# Interface edits in a minibinder against arsenate reductase

The target was a bacterial arsenate reductase.

Target sequence: MTIYGIKNCNTVKSAIEWLNKNKIEFKFHDYKKEGITTVKLSEWCKQVGWESLVNKRGTTWRQLEEADQNKIVNEKSAIALMIEKTSVIKRPLIEENGKVLLLGFDEAEYKKVLK

Starting binder sequence: QQQQPPPTLAEKRLLPLLQAAGKNAIRRAKERGDPRALAILAIATEKLEEFEDNVYFREDQDQQRRRRQQQQ

Folding the sequences together gives this model.
Amino acid sequence: MTIYGIKNCNTVKSAIEWLNKNKIEFKFHDYKKEGITTVKLSEWCKQVGWESLVNKRGTTWRQLEEADQNKIVNEKSAIALMIEKTSVIKRPLIEENGKVLLLGFDEAEYKKVLK
Amino acid sequence: QQQQPPPTLAEKRLLPLLQAAGKNAIRRAKERGDPRALAILAIATEKLEEFEDNVYFREDQDQQRRRRQQQQ
Repeated sequence: MTIYGIKNCNTVKSAIEWLNKNKIEFKFHDYKKEGITTVKLSEWCKQVGWESLVNKRGTTWRQLEEADQNKIVNEKSAIALMIEKTSVIKRPLIEENGKVLLLGFDEAEYKKVLK
Repeated sequence: QQQQPPPTLAEKRLLPLLQAAGKNAIRRAKERGDPRALAILAIATEKLEEFEDNVYFREDQDQQRRRRQQQQ
């Protein structure tokens, strides 16, 4: 099981604390240090859609000019953005055996899915 | 599992203002070709992302608490 995110994110830290407290083994993938591949993002987009992966609430998205935001209209354009600016990818993401299990952190949903 | 208070109205209003100010500053630095300003703005953006993450985390905690109270 792999958790993807950014190490200094409160939501990611809370997910990791919950996993450790419940003695669930995982690998952490740091978007900022390791990046992310087009293949992995394509696999995720097929499962949850690119709209679910692009964090439009975040500073990285909101600081794009409107013309650049308007170019993000499909999986291909979304993947190009997420590769270039990994901070726009929704975090944390929990994956196991290629399957996206969870997006974000909600303790009740983690308990339901991982327990 | 330490609970934090919900974000204040001031924090909720400040976040989009700081995001807009950063966007404008980045645009201006790009237009004048100022790589030093862009490097400083990148650091400021990281600090803004930390603030944003804290605000949204506290907001999401508050929503989860409200849903549980409504279901009881």

All structures and binding outcomes here came from computation rather than experiment.

## The surface around target Thr59

Upon the edit of binder Gln19 to Trp, the complex was predicted to form more readily. From helix 1, the glutamine had hydrogen-bonded to target Thr59 and Arg62 and rested against both. Tryptophan kept that packing and the Thr59 bond, but the Arg62 bond went, as did one from binder Lys23 to the backbone of target Leu64. The broad indole ring probably covered this patch well enough to outweigh those losses. This design became the baseline.

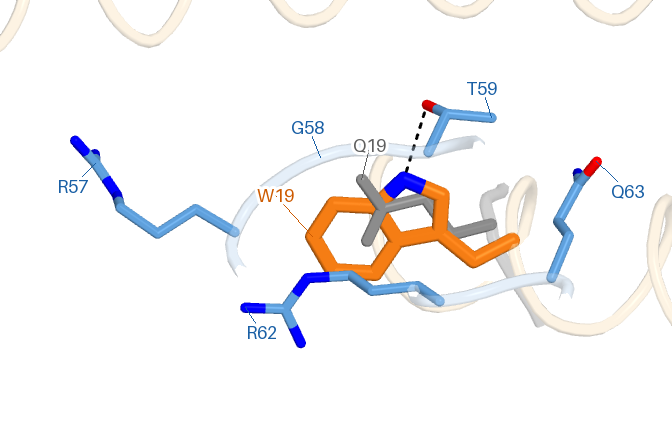
Gln19 to Trp beside target Thr59, Arg62 and Gln63, with the old side chain in gray, the new one in orange and target residues in blue. The close-ups each come from a single predicted structure, whose polar contacts are dashed; some don't hold up in repeat predictions, and the text doesn't count them.

The next design combined Leu9 to Arg, Pro35 to Arg and Glu52 to Ser, and the result was a predicted gain in binding over the baseline. Only position 52, on helix 2, made steady contact with the target. Glutamate had lain against target Gly58 and bonded to both the backbone and side chain of Thr59, while serine kept just the side-chain bond. Binder Leu48 and Glu49 gained hydrogen bonds to Thr59 and Trp19 reached target Gln63, although binder Asp53 let go of target Asn10. A smaller residue may have let the helix settle closer, but no edit was tested alone. All three were carried forward.

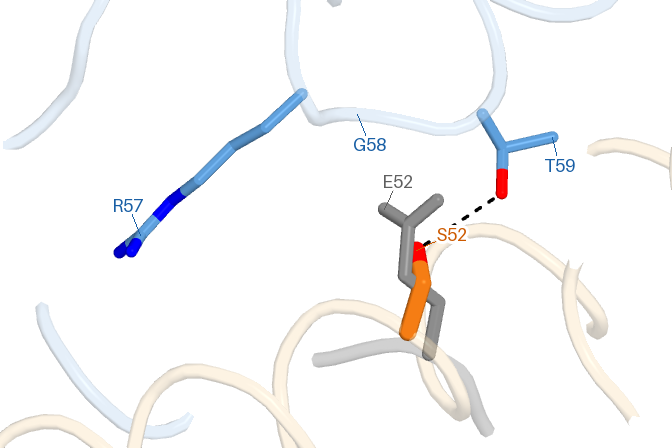
Glu52 to Ser, with target Arg57, Gly58 and Thr59.

With Leu48 to His, the binder's modelled hold on the target was essentially unchanged. Both side chains leaned on target Thr59, and the hydrogen bond to that residue came from the binder's backbone, which histidine supplied equally well. Binder Trp19 lost its bond to Thr59 and its packing against target Gln63, at no evident net cost. The baseline kept leucine.

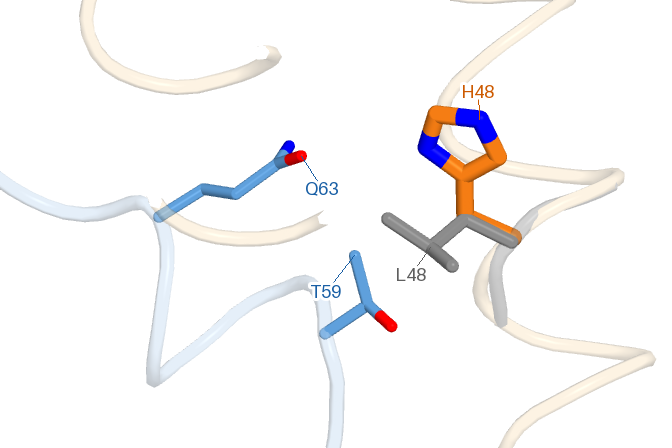
Leu48 to His, with target Thr59 and Gln63.

## Helix 2 opposite target Arg57

Predicted binding after Tyr56 to Glu and Asp60 to Glu was far weaker. The tyrosine had packed against target Arg57 and hydrogen-bonded to its backbone, whereas Glu56 offered only packing. Asp60 had formed a salt bridge with the same arginine, but Glu60, equal in charge and one methylene longer, found no lasting partner. Binder Leu48 also lost its bond to target Thr59. The salt bridge may have depended on side-chain length, though the effects of the two edits could not be separated. Neither was kept.

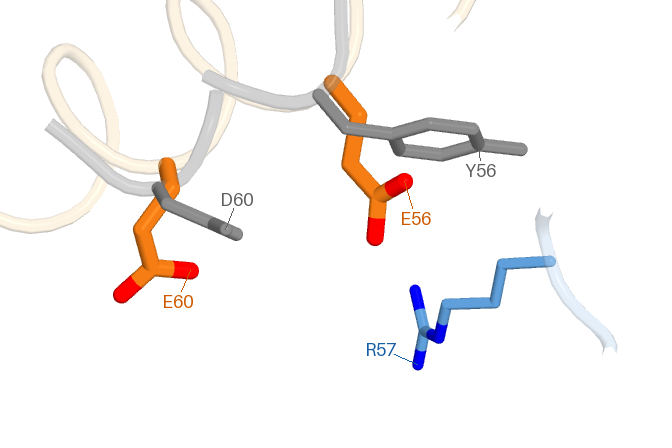
Tyr56 to Glu and Asp60 to Glu around target Arg57.

Tyr56 to Gln with binder Gln63 to Arg amounted to a roughly neutral change in predicted binding. Position 56 again stayed against target Arg57 without the backbone bond, and the binder's new Arg63 brought a like charge near that arginine. Binder Glu49 traded its contacts with target Thr59 for a salt bridge to Lys32 and a hydrogen bond to Ser87. The tyrosine's bond therefore looked dispensable, which cast suspicion on Glu60, or on the added charge at 56, in the previous design. The baseline stood.

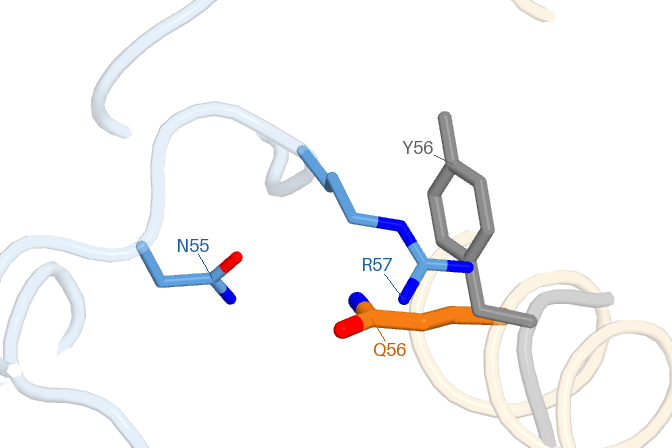
Tyr56 to Gln, with target Asn55 and Arg57.

## Both helices along target Arg57 to Glu65

For Lys23 to Gly with Arg67 to Gln, the computed verdict was detrimental. Lys23 had stretched from helix 1 across target Gln63 and Glu65, and in this baseline it bonded to the backbone of Leu64. Glycine only grazed Gln63. Binder Arg67 had little to lose, having just brushed target Asp106. Removing the lysine seemed the likelier cause, especially as glycine tends to destabilize helices, but it was not tested separately. Both edits were dropped.

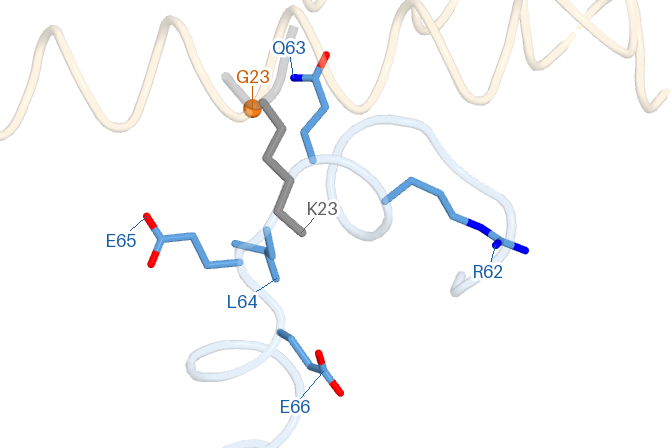
Lys23 to Gly, with target Gln63, Leu64 and Glu65.

Upon Trp19 to Ser and Asn54 to Thr, the complex was predicted to form far less readily. Serine scarcely reached target Thr59, Arg62 and Gln63, all of which the indole had covered, and binder Ser52 lost its bond to Thr59 as well. On helix 2, Thr54 still hydrogen-bonded to target Asn10, although the bond from its backbone was gone. Given the earlier gain from tryptophan alone, the result suggested that position 19 needed a large packing surface. The baseline was retained.

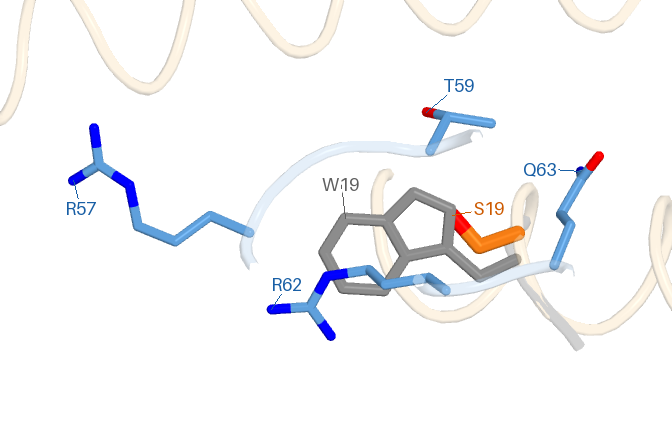
Trp19 to Ser, with target Thr59, Arg62 and Gln63.

Binding was next modelled for Val55 to Phe with Tyr56 to Ile, and the result was a gain over the baseline. Neither residue at 55 held a steady contact with the target. Isoleucine packed against target Arg57 without the tyrosine's backbone bond, and binder Glu59 gained a salt bridge to that arginine, while binder Asn54 lost a hydrogen bond to target Asn10. Nonpolar packing with acidic groups nearby plausibly suited arginine's long stem and charged tip, though neither edit could be credited alone. Both entered the baseline.

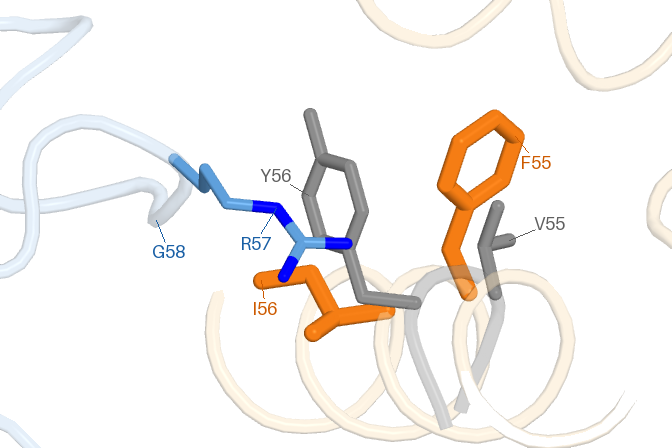
Tyr56 to Ile and Val55 to Phe, with target Arg57 and Gly58.

With Gly22 to Gln, the binder's predicted hold loosened sharply. The glycine, on helix 1, had been in faint contact with target Gln63. Glutamine made no stable contact of its own, and the binder shifted on the target. Trp19 lost its bond to target Thr59 and its packing against Arg62, while binder Lys23 exchanged its bond to the target Leu64 backbone for one to Gln63. The original arrangement probably left too little room for a long side chain here, and glycine stayed.

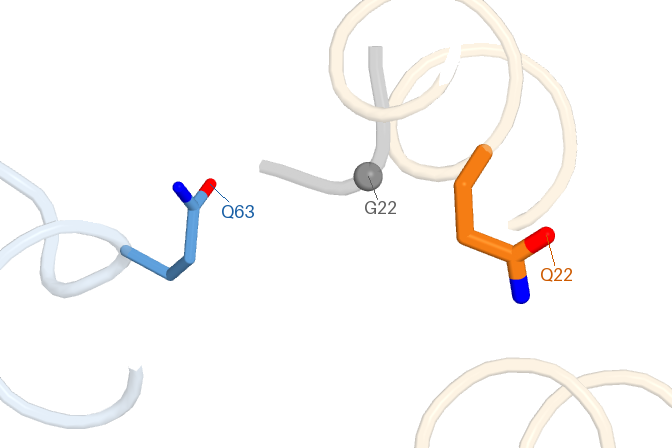
Gly22 to Gln beside target Gln63.

## Charged side chains across the interface

Binding after Lys23 to Thr, Glu49 to Lys and Glu59 to Gly was predicted to be much weaker. The binder could not be placed reliably, so its new contacts were unknown. In the baseline, Glu49 had packed against target Thr59, bonded to the backbone and side chain of Thr60, and formed a salt bridge with Arg91. A lysine there would be expected to repel Arg91. However, the design also removed the binder's Lys23 side chain and the Glu59 bridge to target Arg57, so the cause remained open. It was set aside.

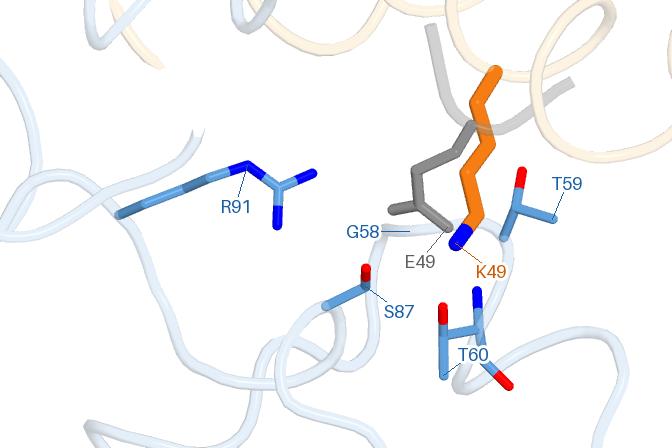
Glu49 to Lys laid onto the baseline pose, with target Thr59, Thr60 and Arg91.

Leu18 to Ser, Glu46 to Gln and Asp60 to Glu added up to a large predicted setback, again without a dependable bound structure. Leu18 had only skimmed target Gln63, whereas Glu46 and Asp60 had formed salt bridges with target Lys32 and Arg57, respectively. Neutralizing one acid and lengthening the other may have disrupted both pairings, and serine may have supported helix 1 less well than leucine. None of the edits was kept.

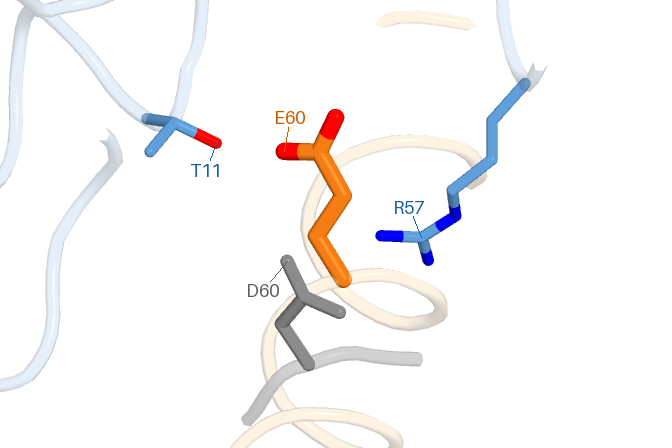
Asp60 to Glu laid onto the baseline pose, with target Thr11 and Arg57.

The computed verdict on Glu49 to Leu, Asp60 to Trp and Arg67 to Tyr was strongly detrimental. No trustworthy placement of the binder emerged. In the current baseline these helix 2 residues had paired with target Arg91, Arg57 and Asp106, respectively, and every replacement was uncharged. Hydrophobic bulk apparently could not stand in for this set of salt bridges, although their individual worth was unresolved. The baseline did not change.

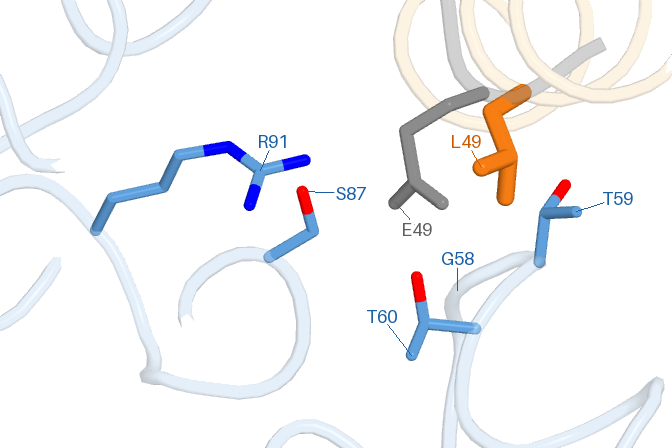
Glu49 to Leu laid onto the baseline pose, with target Thr59, Thr60, Ser87 and Arg91.

## The neighborhood of target Gln63

Upon Thr45 to Ala, the complex was predicted to form about as readily as before. The threonine, on helix 2, had hydrogen-bonded to target Gln63, and alanine made only glancing contact with that residue and Thr59. The bond seemed to contribute little, perhaps because water could replace it or because alanine's preference for helices offset the loss. Threonine remained in the baseline.

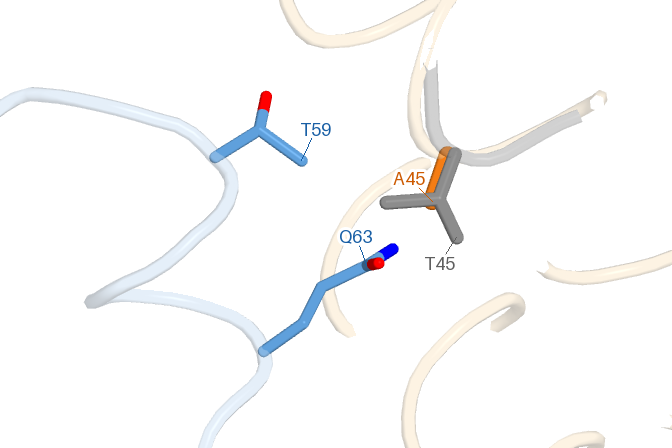
Thr45 to Ala, with target Thr59 and Gln63.

Modelling of Leu18 to Glu, Lys23 to Phe and Glu59 to Gln showed a large loss in binding relative to the baseline. The bound arrangement was too uncertain for contacts to explain it. Phenylalanine's side chain could not have donated the lysine's hydrogen bond to the target Leu64 backbone, and glutamine lacked the charge to pair with target Arg57. Designs that replaced Lys23 had fared worse with glycine, threonine and phenylalanine, but always alongside other edits. This one was also discarded.

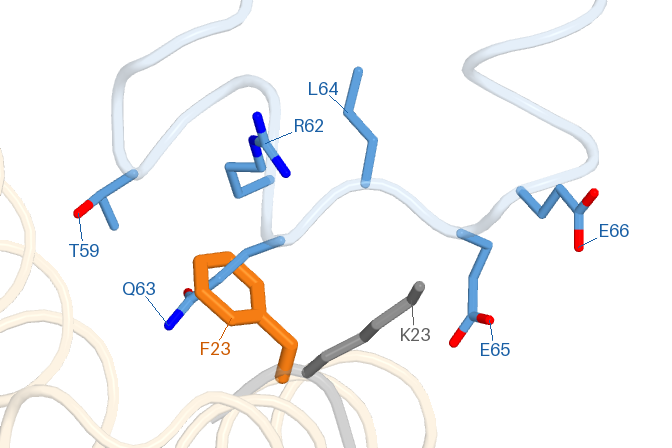
Lys23 to Phe laid onto the baseline pose, with target Gln63, Leu64 and Glu65.

## The middle of helix 2

With Ser52 to Tyr, the modelled hold on the target loosened greatly. Tyrosine gave up serine's hydrogen bond to target Thr59, instead lying against Arg57 and Gly58 and bonding to the Arg57 backbone. Elsewhere, binder Trp19 left target Gln63, and the backbones of binder Leu48 and Asn54 lost their bonds to target Thr59 and Asn10. The ring probably wedged the surfaces apart, consistent with the earlier gain in the design that shortened Glu52. Serine was kept.

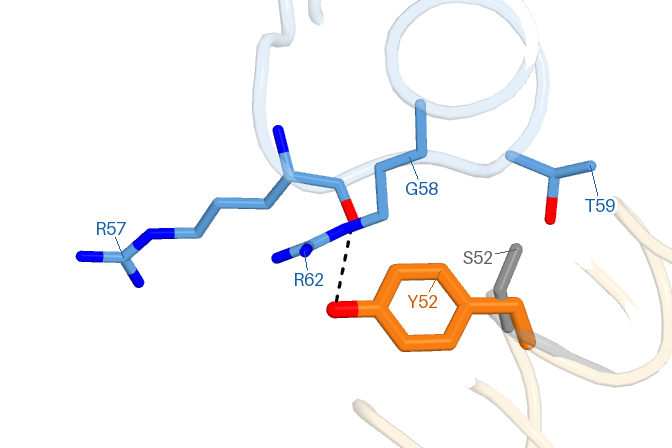
Ser52 to Tyr, with target Arg57, Gly58 and Thr59.

Predicted binding after Asp53 to Leu was far weaker, and the binder had no convincing position on the target. The aspartate had sat against target Cys9 and formed a salt bridge with Arg91. Leucine has a similar branched shape but no charge, so this single edit suggested that the acidic group mattered. It was not carried forward.

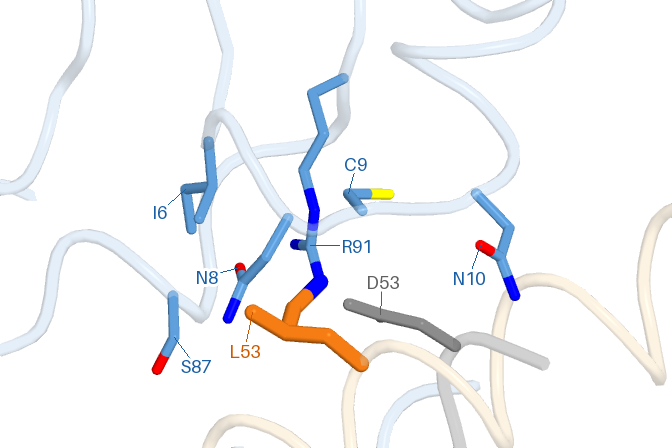
Asp53 to Leu laid onto the baseline pose, with target Cys9, Asn10 and Arg91.

## The whole interface

The best design overall carried Leu9 to Arg, Gln19 to Trp, Pro35 to Arg, Glu52 to Ser, Val55 to Phe and Tyr56 to Ile. Its predicted binding was far better than that of the starting design, and its interface was modelled with confidence.

Final binder sequence: QQQQPPPTRAEKRLLPLLWAAGKNAIRRAKERGDRRALAILAIATEKLEEFSDNFIFREDQDQQRRRRQQQQ

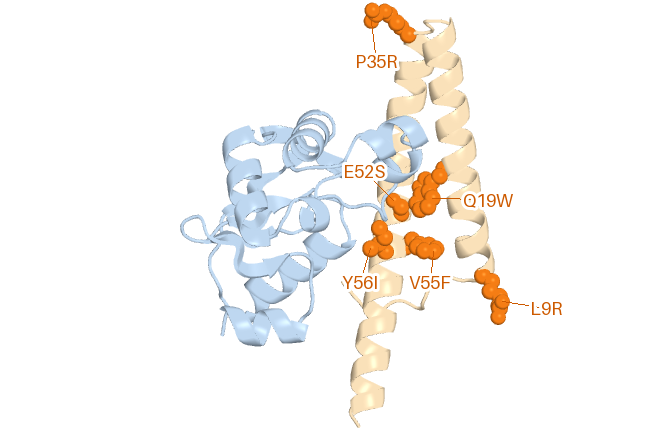
The final complex, with the target in pale blue, the binder in pale orange and side chains that differ from the start as orange spheres.

Around target Thr59 to Gln63, the predictions favored a large aromatic at binder position 19, with small residues at 22 and 52, namely glycine and serine. They also favored aspartate at 53, facing target Arg91. Evidence from combined edits was less direct, but it supported keeping binder Lys23 against target Gln63 to Glu65, Glu49 by target Thr60 and Arg91, and Glu46 by target Lys32. Target Arg57 was best served by binder Ile56, introduced with Phe55, together with the acids Glu59 and Asp60.

Binder positions 45 and 48 tolerated alanine and histidine, respectively, without benefit. The predictions argued against adding bulk at 22 or 52, shrinking 19, and replacing the acids on helix 2 that met the target's arginines.